# A helical minibinder against a DUF3617 protein

A phenylalanine on one of the target's helices is the landmark of this site, with side chains from different parts of the binder gathered around it. Several methionines lie nearby, and a surface of strands lies beyond them. The target is a DUF3617 domain-containing protein from Acidobacteriota, possibly one domain of it, and the binder is a 64-residue design with three helices. None of these binders has been made or tested, so all structures and binding effects are computed predictions.

Target sequence: MRTILAGLVMLSSVAVWAADKLQPLNVKAGLWETTTTRITNGEMPIPAEFLARLTPEQRGKMEARMKANSAEKTKTNTNTSKSCMTKEKLEKAPFSDEQKDCTRTIVTSTSNKAEVRFTCEKADTMVNGTINIEALDPENVKGSGNTTMTGGGHTMNTSGAFTSKWLGTDCGAVK

Starting binder: MEKYLARFDRLLARLNALSPEDIEEEDRIYRRLIRVIRRGIAERFNMPPELAPFIFGPDDDDDD

The two are predicted to dock like this:
Amino acid sequence: MRTILAGLVMLSSVAVWAADKLQPLNVKAGLWETTTTRITNGEMPIPAEFLARLTPEQRGKMEARMKANSAEKTKTNTNTSKSCMTKEKLEKAPFSDEQKDCTRTIVTSTSNKAEVRFTCEKADTMVNGTINIEALDPENVKGSGNTTMTGGGHTMNTSGAFTSKWLGTDCGAVK
Amino acid sequence: MEKYLARFDRLLARLNALSPEDIEEEDRIYRRLIRVIRRGIAERFNMPPELAPFIFGPDDDDDD
Repeated sequence: MRTILAGLVMLSSVAVWAADKLQPLNVKAGLWETTTTRITNGEMPIPAEFLARLTPEQRGKMEARMKANSAEKTKTNTNTSKSCMTKEKLEKAPFSDEQKDCTRTIVTSTSNKAEVRFTCEKADTMVNGTINIEALDPENVKGSGNTTMTGGGHTMNTSGAFTSKWLGTDCGAVK
Repeated sequence: MEKYLARFDRLLARLNALSPEDIEEEDRIYRRLIRVIRRGIAERFNMPPELAPFIFGPDDDDDD
């Protein structure tokens, strides 16, 4: 019987791709507000379903615009949103729904820190990345990440950071 | 994905009906087409909530 380490880390963090080794973060359930800042470079892959609807001329014009946007060096984007973190979501750890198309490797997992690497592949597109999450305290989280999306000869890179703040126990209509 | 393909088709119809000299509107439509593709990819991968903001941006339908 080896339990054991799994028992020791029952305070597991964030996301669990495997049944063990990932500790949930020590944070409160309830309403959270997240602010994210991103920088994106490169050309987004175009899935086959969308490509099939474009003429060669339209495809070329679209690709030229994506290339021109990439040449501007930075597209900083800042967004704020709210979400509801239930006790079920915290204890369940979001791993089973995404795992068919994604593989995750846990680099660091404590009650206040997680570093996860992931690879997702579906159809003609692959996404690789790393995300870092730190619970500064039970009501304040920060994180960062880098991702690379490839497909059809195109590569898009995104890097970003976020902060999340607990607002209260009542989510209201927020999911 | 089907809703994003439908939105893509509607934007293409606008693009196909556009006067060749309306360069500014053409550029706006292409930017919207690209955004629809991005949202379609995000839906396809069913990304964890923590990751989606990094890769695909917020789930916001405001194109302006």

The landmark is target Phe50. Binder helix 1 lies against it, helix 2 runs past target Met62 and Met44 to the strands, and helix 3 rests on the strands. Each mutant carries two binder mutations and is compared with the running best, initially the starting design.

## The helical face and its margins

The first mutant has glutamate in place of Tyr4, which only grazes target Phe50, and glutamine in place of Leu51, which has no consistent partner. If tested, it should come out about level with the running best, so the starting design stays. Glu4 still grazes Phe50, while Gln51 meets target Phe95. Neither original side chain seems to contribute much at this stage.

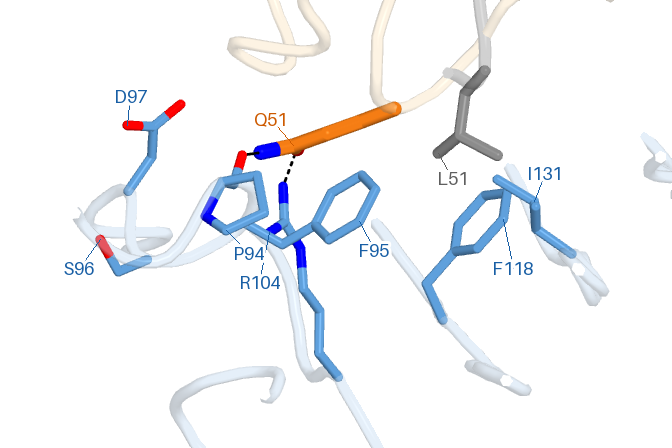
Glutamine in place of Leu51 near target Phe95, Phe118 and Ile131, with the old side chain gray, the new one orange and target residues blue. Dashes in these pictures mark polar contacts in a single prediction; a bond that most other predictions lack is treated as absent in the text.

Next comes leucine in place of Tyr30, which lies against target Gln58, Lys61, Met62 and Arg65, with glutamine in place of Arg44, which forms a salt bridge to target Glu49 and touches Lys122. This mutant is predicted to be a better binder and becomes the running best. Leu30 keeps all but Gln58, and Gln44 keeps Lys122 but loses the salt bridge. Leucine may fit more neatly among methionine and the hydrocarbon stems of lysine and arginine, though the credit cannot be divided between the mutations.

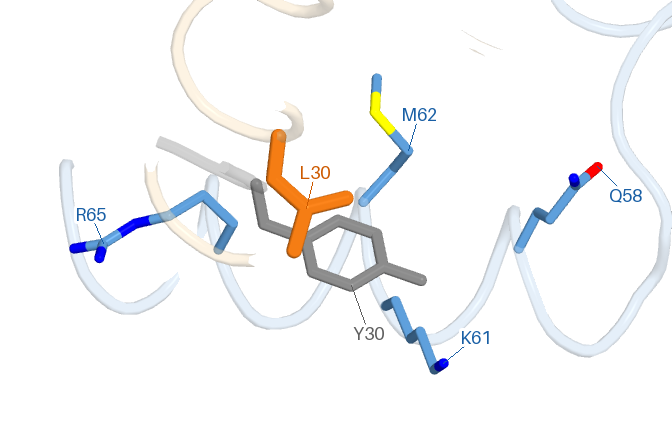
Leucine in place of Tyr30, with target Gln58, Lys61, Met62 and Arg65.

Met1 touches target Phe50, whereas Asp60 in the binder's tail has no regular contact. Swap in leucine in place of Met1 and proline in place of Asp60, and the binder is expected to end up weaker, so both are dropped. Leu1 keeps Phe50 and adds target Glu49, and Pro60 remains free. These local contacts do not explain the decline.

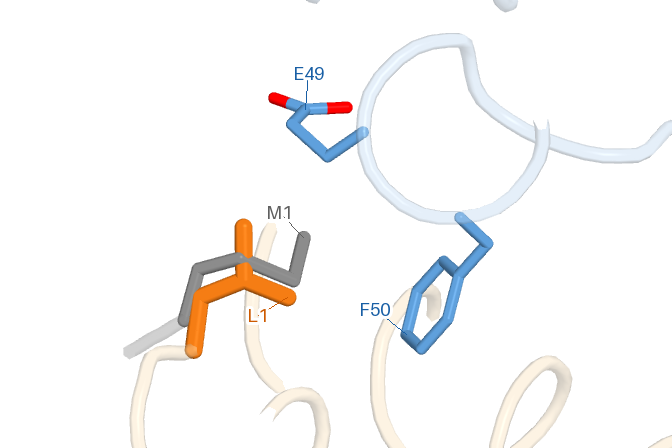
Leucine in place of Met1, beside target Glu49 and Phe50.

Another mutant has aspartate in place of Leu12, which rests on target Arg53 and Leu54, and serine in place of Gln44, the neighbour of target Lys122. Its modelled interaction loses a great deal of strength, and it is discarded. Ser44 still touches Lys122 and adds a backbone hydrogen bond, but Asp12 only skims target Leu54 and Gln58. The likelier cause is a short, charged side chain where leucine covered a nonpolar patch.

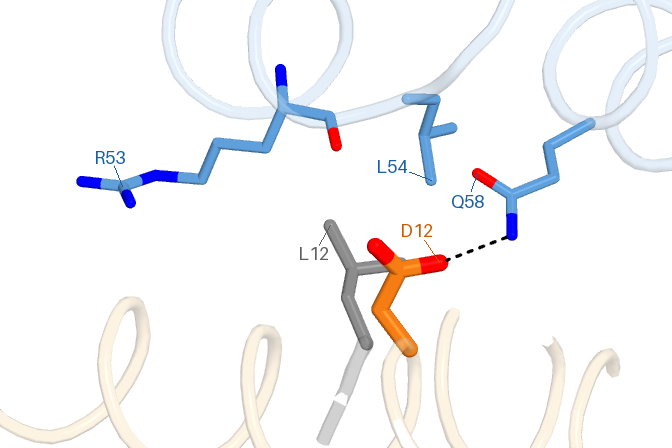
Aspartate in place of Leu12, with target Arg53, Leu54 and Gln58.

## Aromatic contacts and the target's strands

Phe8 sits among target Phe50, Arg53, Leu54 and Met62, and Pro48, in the loop before helix 3, touches target Phe95. If tryptophan in place of each is tested, the mutant should come out behind the running best, which stands. Trp8 keeps the old partners and hydrogen-bonds to the Phe50 backbone, while Trp48 spreads as far as target Arg104 and Phe118. However, binder Ile37 loses Phe50, so the larger rings may gain their contacts by disturbing the fit elsewhere.

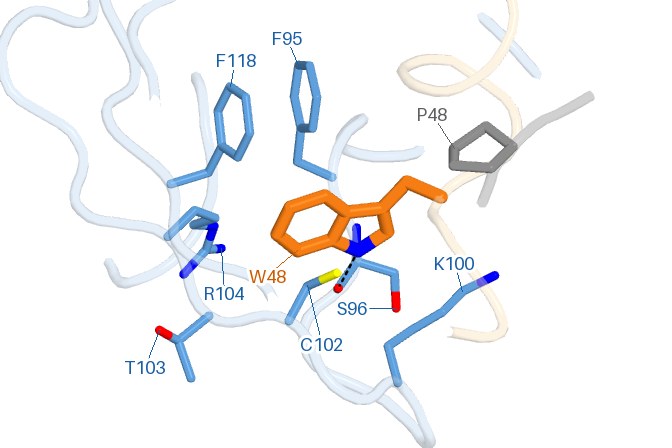
Tryptophan in place of Pro48, with target Phe95, Ser96, Arg104 and Phe118.

The next mutant combines histidine in place of Tyr4, at the fringe of target Phe50, with valine in place of Phe54, which covers target Gly145, Thr147 and Gly160. It is predicted to be a worse binder and is set aside. His4 is as peripheral as the tyrosine, but Val54 retains only Gly160. Glycines leave a flat opening on a strand, which a phenyl ring probably covers better than valine can.

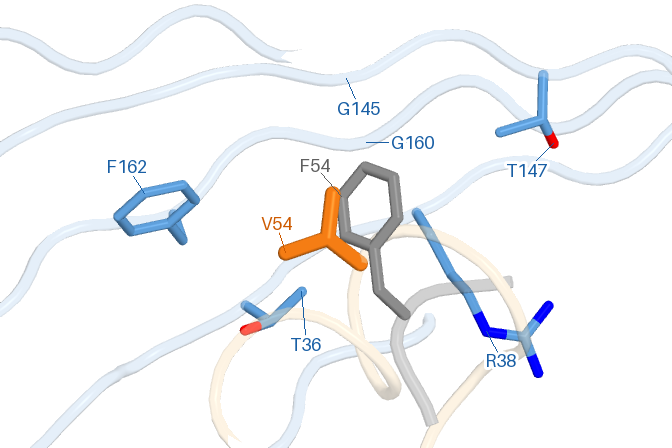
Valine in place of Phe54, with target Gly145, Thr147 and Gly160.

In helix 3, Glu50 has no consistent partner, while Ile55 touches target Thr147 and makes a backbone hydrogen bond with Thr158. Swap in arginine in place of Glu50 and methionine in place of Ile55, and the computed binding ends up weaker, so neither is kept. Arg50 brushes target Met85. Met55 reaches target Phe118 but loses the hydrogen bond, and binder Phe54 loses its own to target Arg38, suggesting that the helix sits differently.

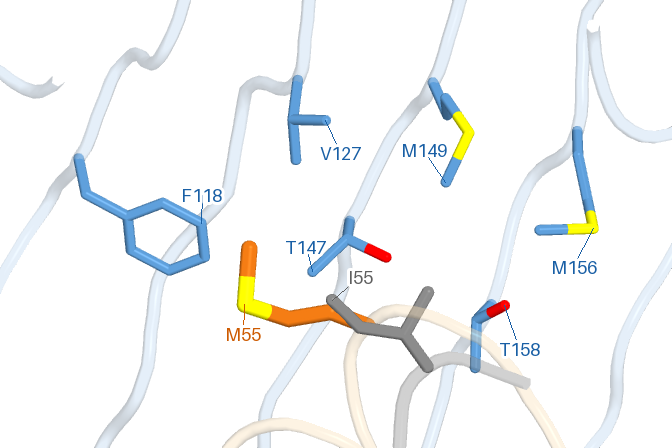
Methionine in place of Ile55, with target Phe118, Thr147 and Thr158.

## Helix 2 and the flanking phenylalanines

One mutant has alanine in place of Ile34, which leans on target Arg65 and Met66, and in place of Gly57, which lightly touches target Arg38. Its predicted interaction is far weaker than that of the running best, and it is dropped. Ala34 only skims target Met44 and Met62, Ala57 stays marginal, and binder Phe54 and Ile55 lose backbone hydrogen bonds. Alanine may leave a gap at 34, or the loss of a flexible glycine may strain the end of helix 3.

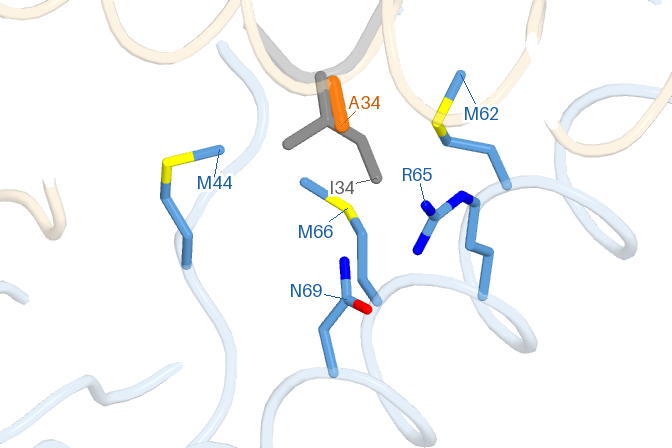
Alanine in place of Ile34, with target Met44, Met62, Arg65 and Met66.

Binder Arg38 touches target Met44 and lies near the like-charged target Lys73, while Gln44 adjoins target Lys122. If tyrosine in place of Arg38 and glutamate in place of Gln44 are tested, the mutant should fall behind, so the running best is unchanged. Tyr38 adds target Met156, and Glu44 forms a salt bridge with Lys122. Both look favorable, but the same backbone hydrogen bonds from helix 3 disappear, which may outweigh them.

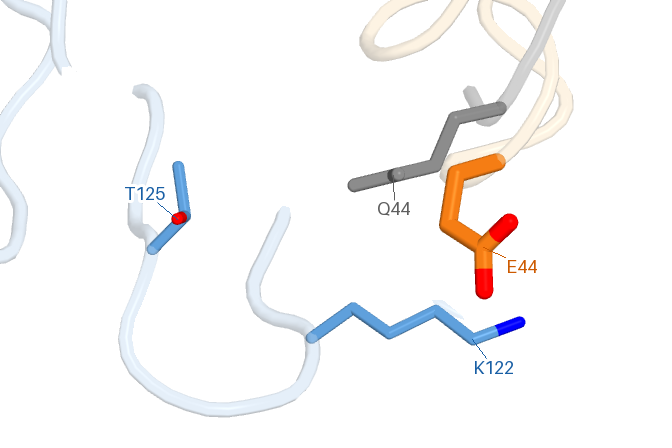
Glutamate in place of Gln44, with target Lys122 and Thr125.

Now consider valine in place of Phe8, from the cluster around target Phe50, with tryptophan in place of Phe54, from over the strand glycines. The mutant is modelled as a worse binder and is not retained. Val8 holds only Phe50. Trp54 covers more, including target Ile131 and Phe162, but loses the backbone hydrogen bond to target Arg38. The added surface apparently does not offset these losses.

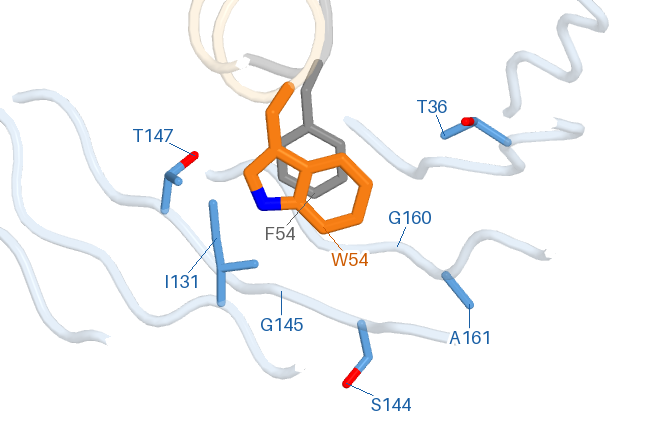
Tryptophan in place of Phe54, with target Thr36, Ile131, Gly145 and Gly160.

Ile37 nestles among target Met44, Ile46, Pro47 and Phe50, and Phe56 touches target Met44, Met149 and Met156. Swap in leucine in place of each, and the mutant is expected to bind much like the running best, which stays. Leu37 keeps every partner, whereas Leu56 keeps only Met149. Both positions seem to accept another hydrophobic shape, perhaps because neighbouring methionines are flexible.

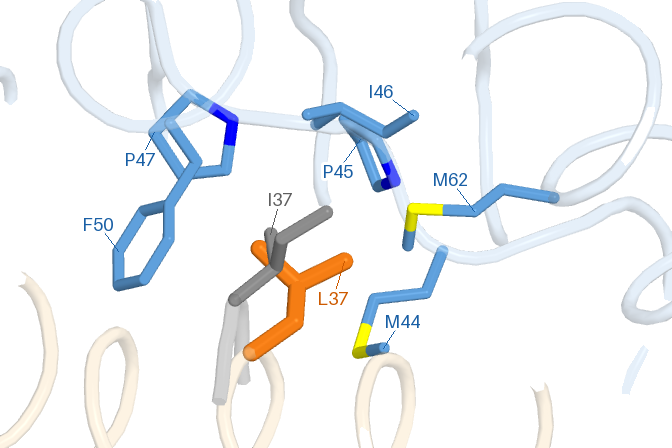
Leucine in place of Ile37, with target Met44, Ile46, Pro47 and Phe50.

## Around the loop leading into helix 3

The next mutant has glutamate in place of Arg10, which has no regular target contact, and threonine in place of Pro48, which touches target Phe95. Its predicted interaction gains strength, and it becomes the running best. Glu10 remains free, and Thr48 merely brushes target Gln99, so direct contacts do not explain the gain. Removing proline frees a backbone NH and may relax the loop, but tryptophan would do that too, so side-chain size or the charge change at 10 may also matter.

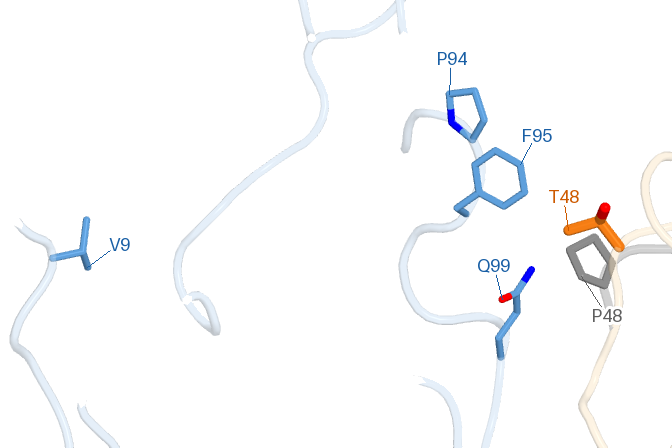
Threonine in place of Pro48, with target Pro94, Phe95 and Gln99.

Asn16 hydrogen-bonds to target Gln58, and Pro53 just reaches target Arg38. If aspartate in place of Asn16 and glutamate in place of Pro53 are tested, the mutant should come out ahead, and it takes over as the running best. Asp16 keeps its hydrogen bond. Glu53 hydrogen-bonds to target Asn79 and Ser81 and makes a backbone hydrogen bond with Arg38. Binder Asn46 and Thr48 also pair, backbone to backbone, with target Ser96 and Pro94. This polar network is a plausible source of the gain, although Glu53 is not tried alone.

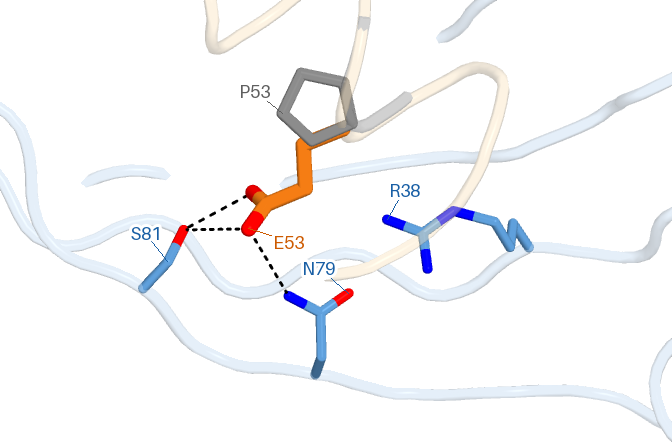
Glutamate in place of Pro53, with target Arg38, Asn79 and Ser81.

Phe45 lies among target Cys102, Cys120, Lys122, Val127 and their neighbours. The mutant with tyrosine in place of Phe45 and aspartate in place of Glu53, the partner of target Asn79 and Ser81, is predicted to bind worse and is dropped. Tyr45 hydrogen-bonds to the backbone of target Thr125 but leaves Cys102, and binder Asn46 loses its bonds to target Ser96. Asp53 only grazes target Arg38. One carbon shorter than glutamate, it probably cannot reach the same partners.

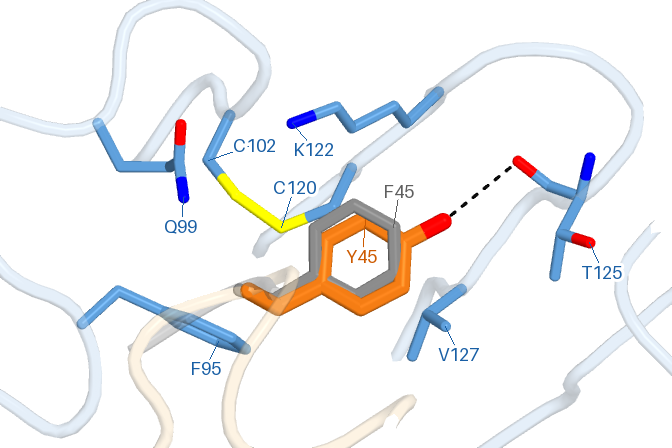
Tyrosine in place of Phe45, with target Phe95, Cys120, Thr125 and Val127.

## Helix 1

Leu5 lies against target Glu49, Phe50 and Arg53, and Asp16 hydrogen-bonds to target Gln58. Swap in tyrosine in place of each, and the modelled binding ends up about the same, so the running best is retained. Tyr5 keeps the leucine's partners, while Tyr16 gives up the hydrogen bond, which therefore appears dispensable.

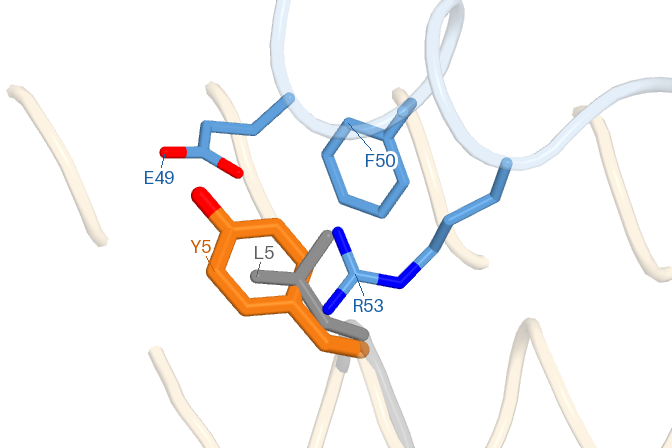
Tyrosine in place of Leu5, with target Glu49, Phe50 and Arg53.

A further mutant has leucine in place of Phe8, now touching target Phe50, Arg53 and Leu54, and proline in place of Asp9, which forms a salt bridge with Arg53. Its computed interaction loses strength, and it is discarded. Leu8 no longer reaches Leu54, Pro9 has no partner, and binder Leu12 slips off Arg53. Proline may distort the helix as well as remove the salt bridge, so the leucine cannot take all the blame.

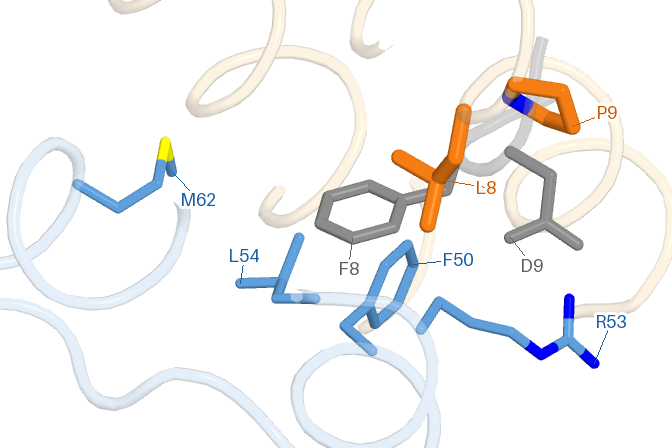
Leucine in place of Phe8 and proline in place of Asp9, with target Phe50, Arg53, Leu54 and Met62.

## Helix 2 and its junction with helix 3

Ile34 rests on target Arg65 and Met66, and Phe45 on the patch around target Cys120. If histidine in place of Ile34 and leucine in place of Phe45 are tested, the mutant should come out roughly level, and the running best stays. His34 shifts to target Met44. Leu45 loses target Asp101 and Cys102 but keeps Cys120, Lys122 and Val127. Position 34 may thus need some bulk more than isoleucine itself, and position 45 seems not to require a ring.

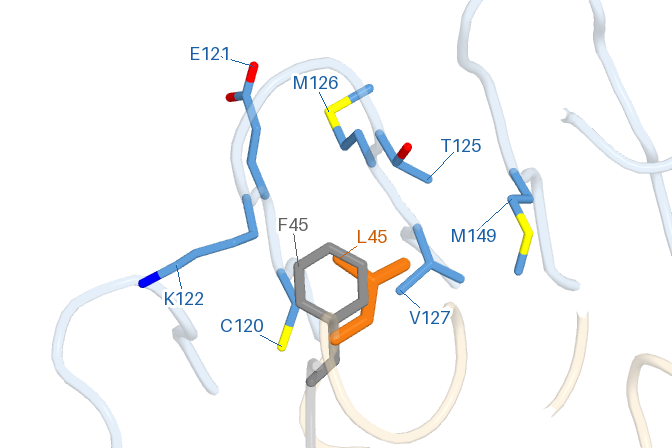
Leucine in place of Phe45, with target Cys120, Lys122, Thr125 and Val127.

Binder Glu50 now hydrogen-bonds to target Ser83, while Asp59 has no regular partner. With serine in place of Glu50 and glutamate in place of Asp59, the mutant is predicted to be about as good a binder, and neither mutation is adopted. Ser50 only brushes Ser83 and Glu59 stays free, so this hydrogen bond probably adds little.

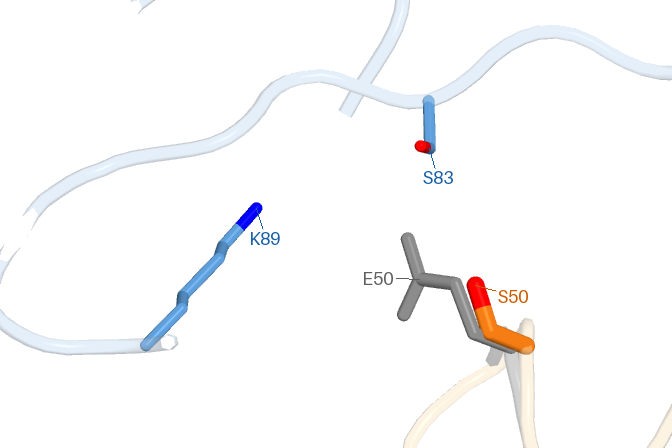
Serine in place of Glu50, with target Ser83 and Lys89.

Gln44 touches target Lys122 and makes a backbone hydrogen bond with Gln99, and Asn46 pairs with the backbone of target Ser96. Swap in arginine in place of Gln44 and glycine in place of Asn46, and the expected binding is much the same, leaving the running best in place. Arg44 forms salt bridges with target Glu49 and Asp124, without evident benefit. Gly46 keeps the pairing with Ser96, which needs no side chain.

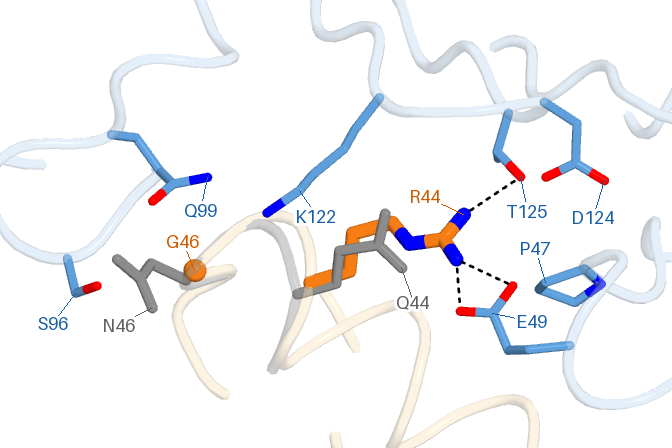
Arginine in place of Gln44 and glycine in place of Asn46, with target Glu49, Ser96, Lys122 and Asp124.

## What the target wants from a binder

The best design overall carries Glu10, Asp16, Leu30, Gln44, Thr48 and Glu53. It is predicted to bind far better than the starting design, with a confidently modelled interface.

Final binder: MEKYLARFDELLARLDALSPEDIEEEDRILRRLIRVIRRGIAEQFNMTPELAEFIFGPDDDDDD

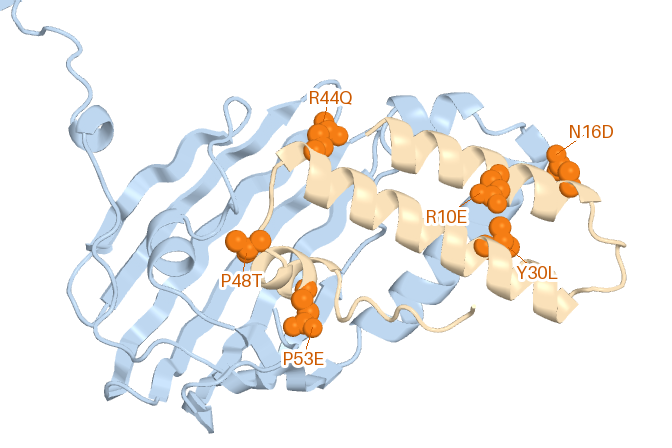
The final complex, with the target pale blue, the binder pale orange and side chains that differ from the start as orange spheres.

Because the mutations come in pairs, each preference is an inference. On the helical face around target Phe50, Leu54 and Met62, the predictions favor hydrophobic cover from binder Phe8, Leu12 and Leu30, with isoleucine or leucine at 37 and more than alanine at 34. On the strands, they favor phenylalanine or leucine at 45, phenylalanine at 54 over the glycines, and isoleucine at 55. Between these anchors, they favor a loop that pairs with the backbone of target Pro94 and Ser96, with threonine at 48, and a glutamate at 53 long enough to reach target Asn79 and Ser81.

The predictions disfavor aspartate at 12 or 53, proline at 9, and a change in size in either direction at 8 or 54. Extra salt bridges from position 44 bring no predicted gain, and neither does added aromatic bulk that comes at the expense of neighbouring contacts.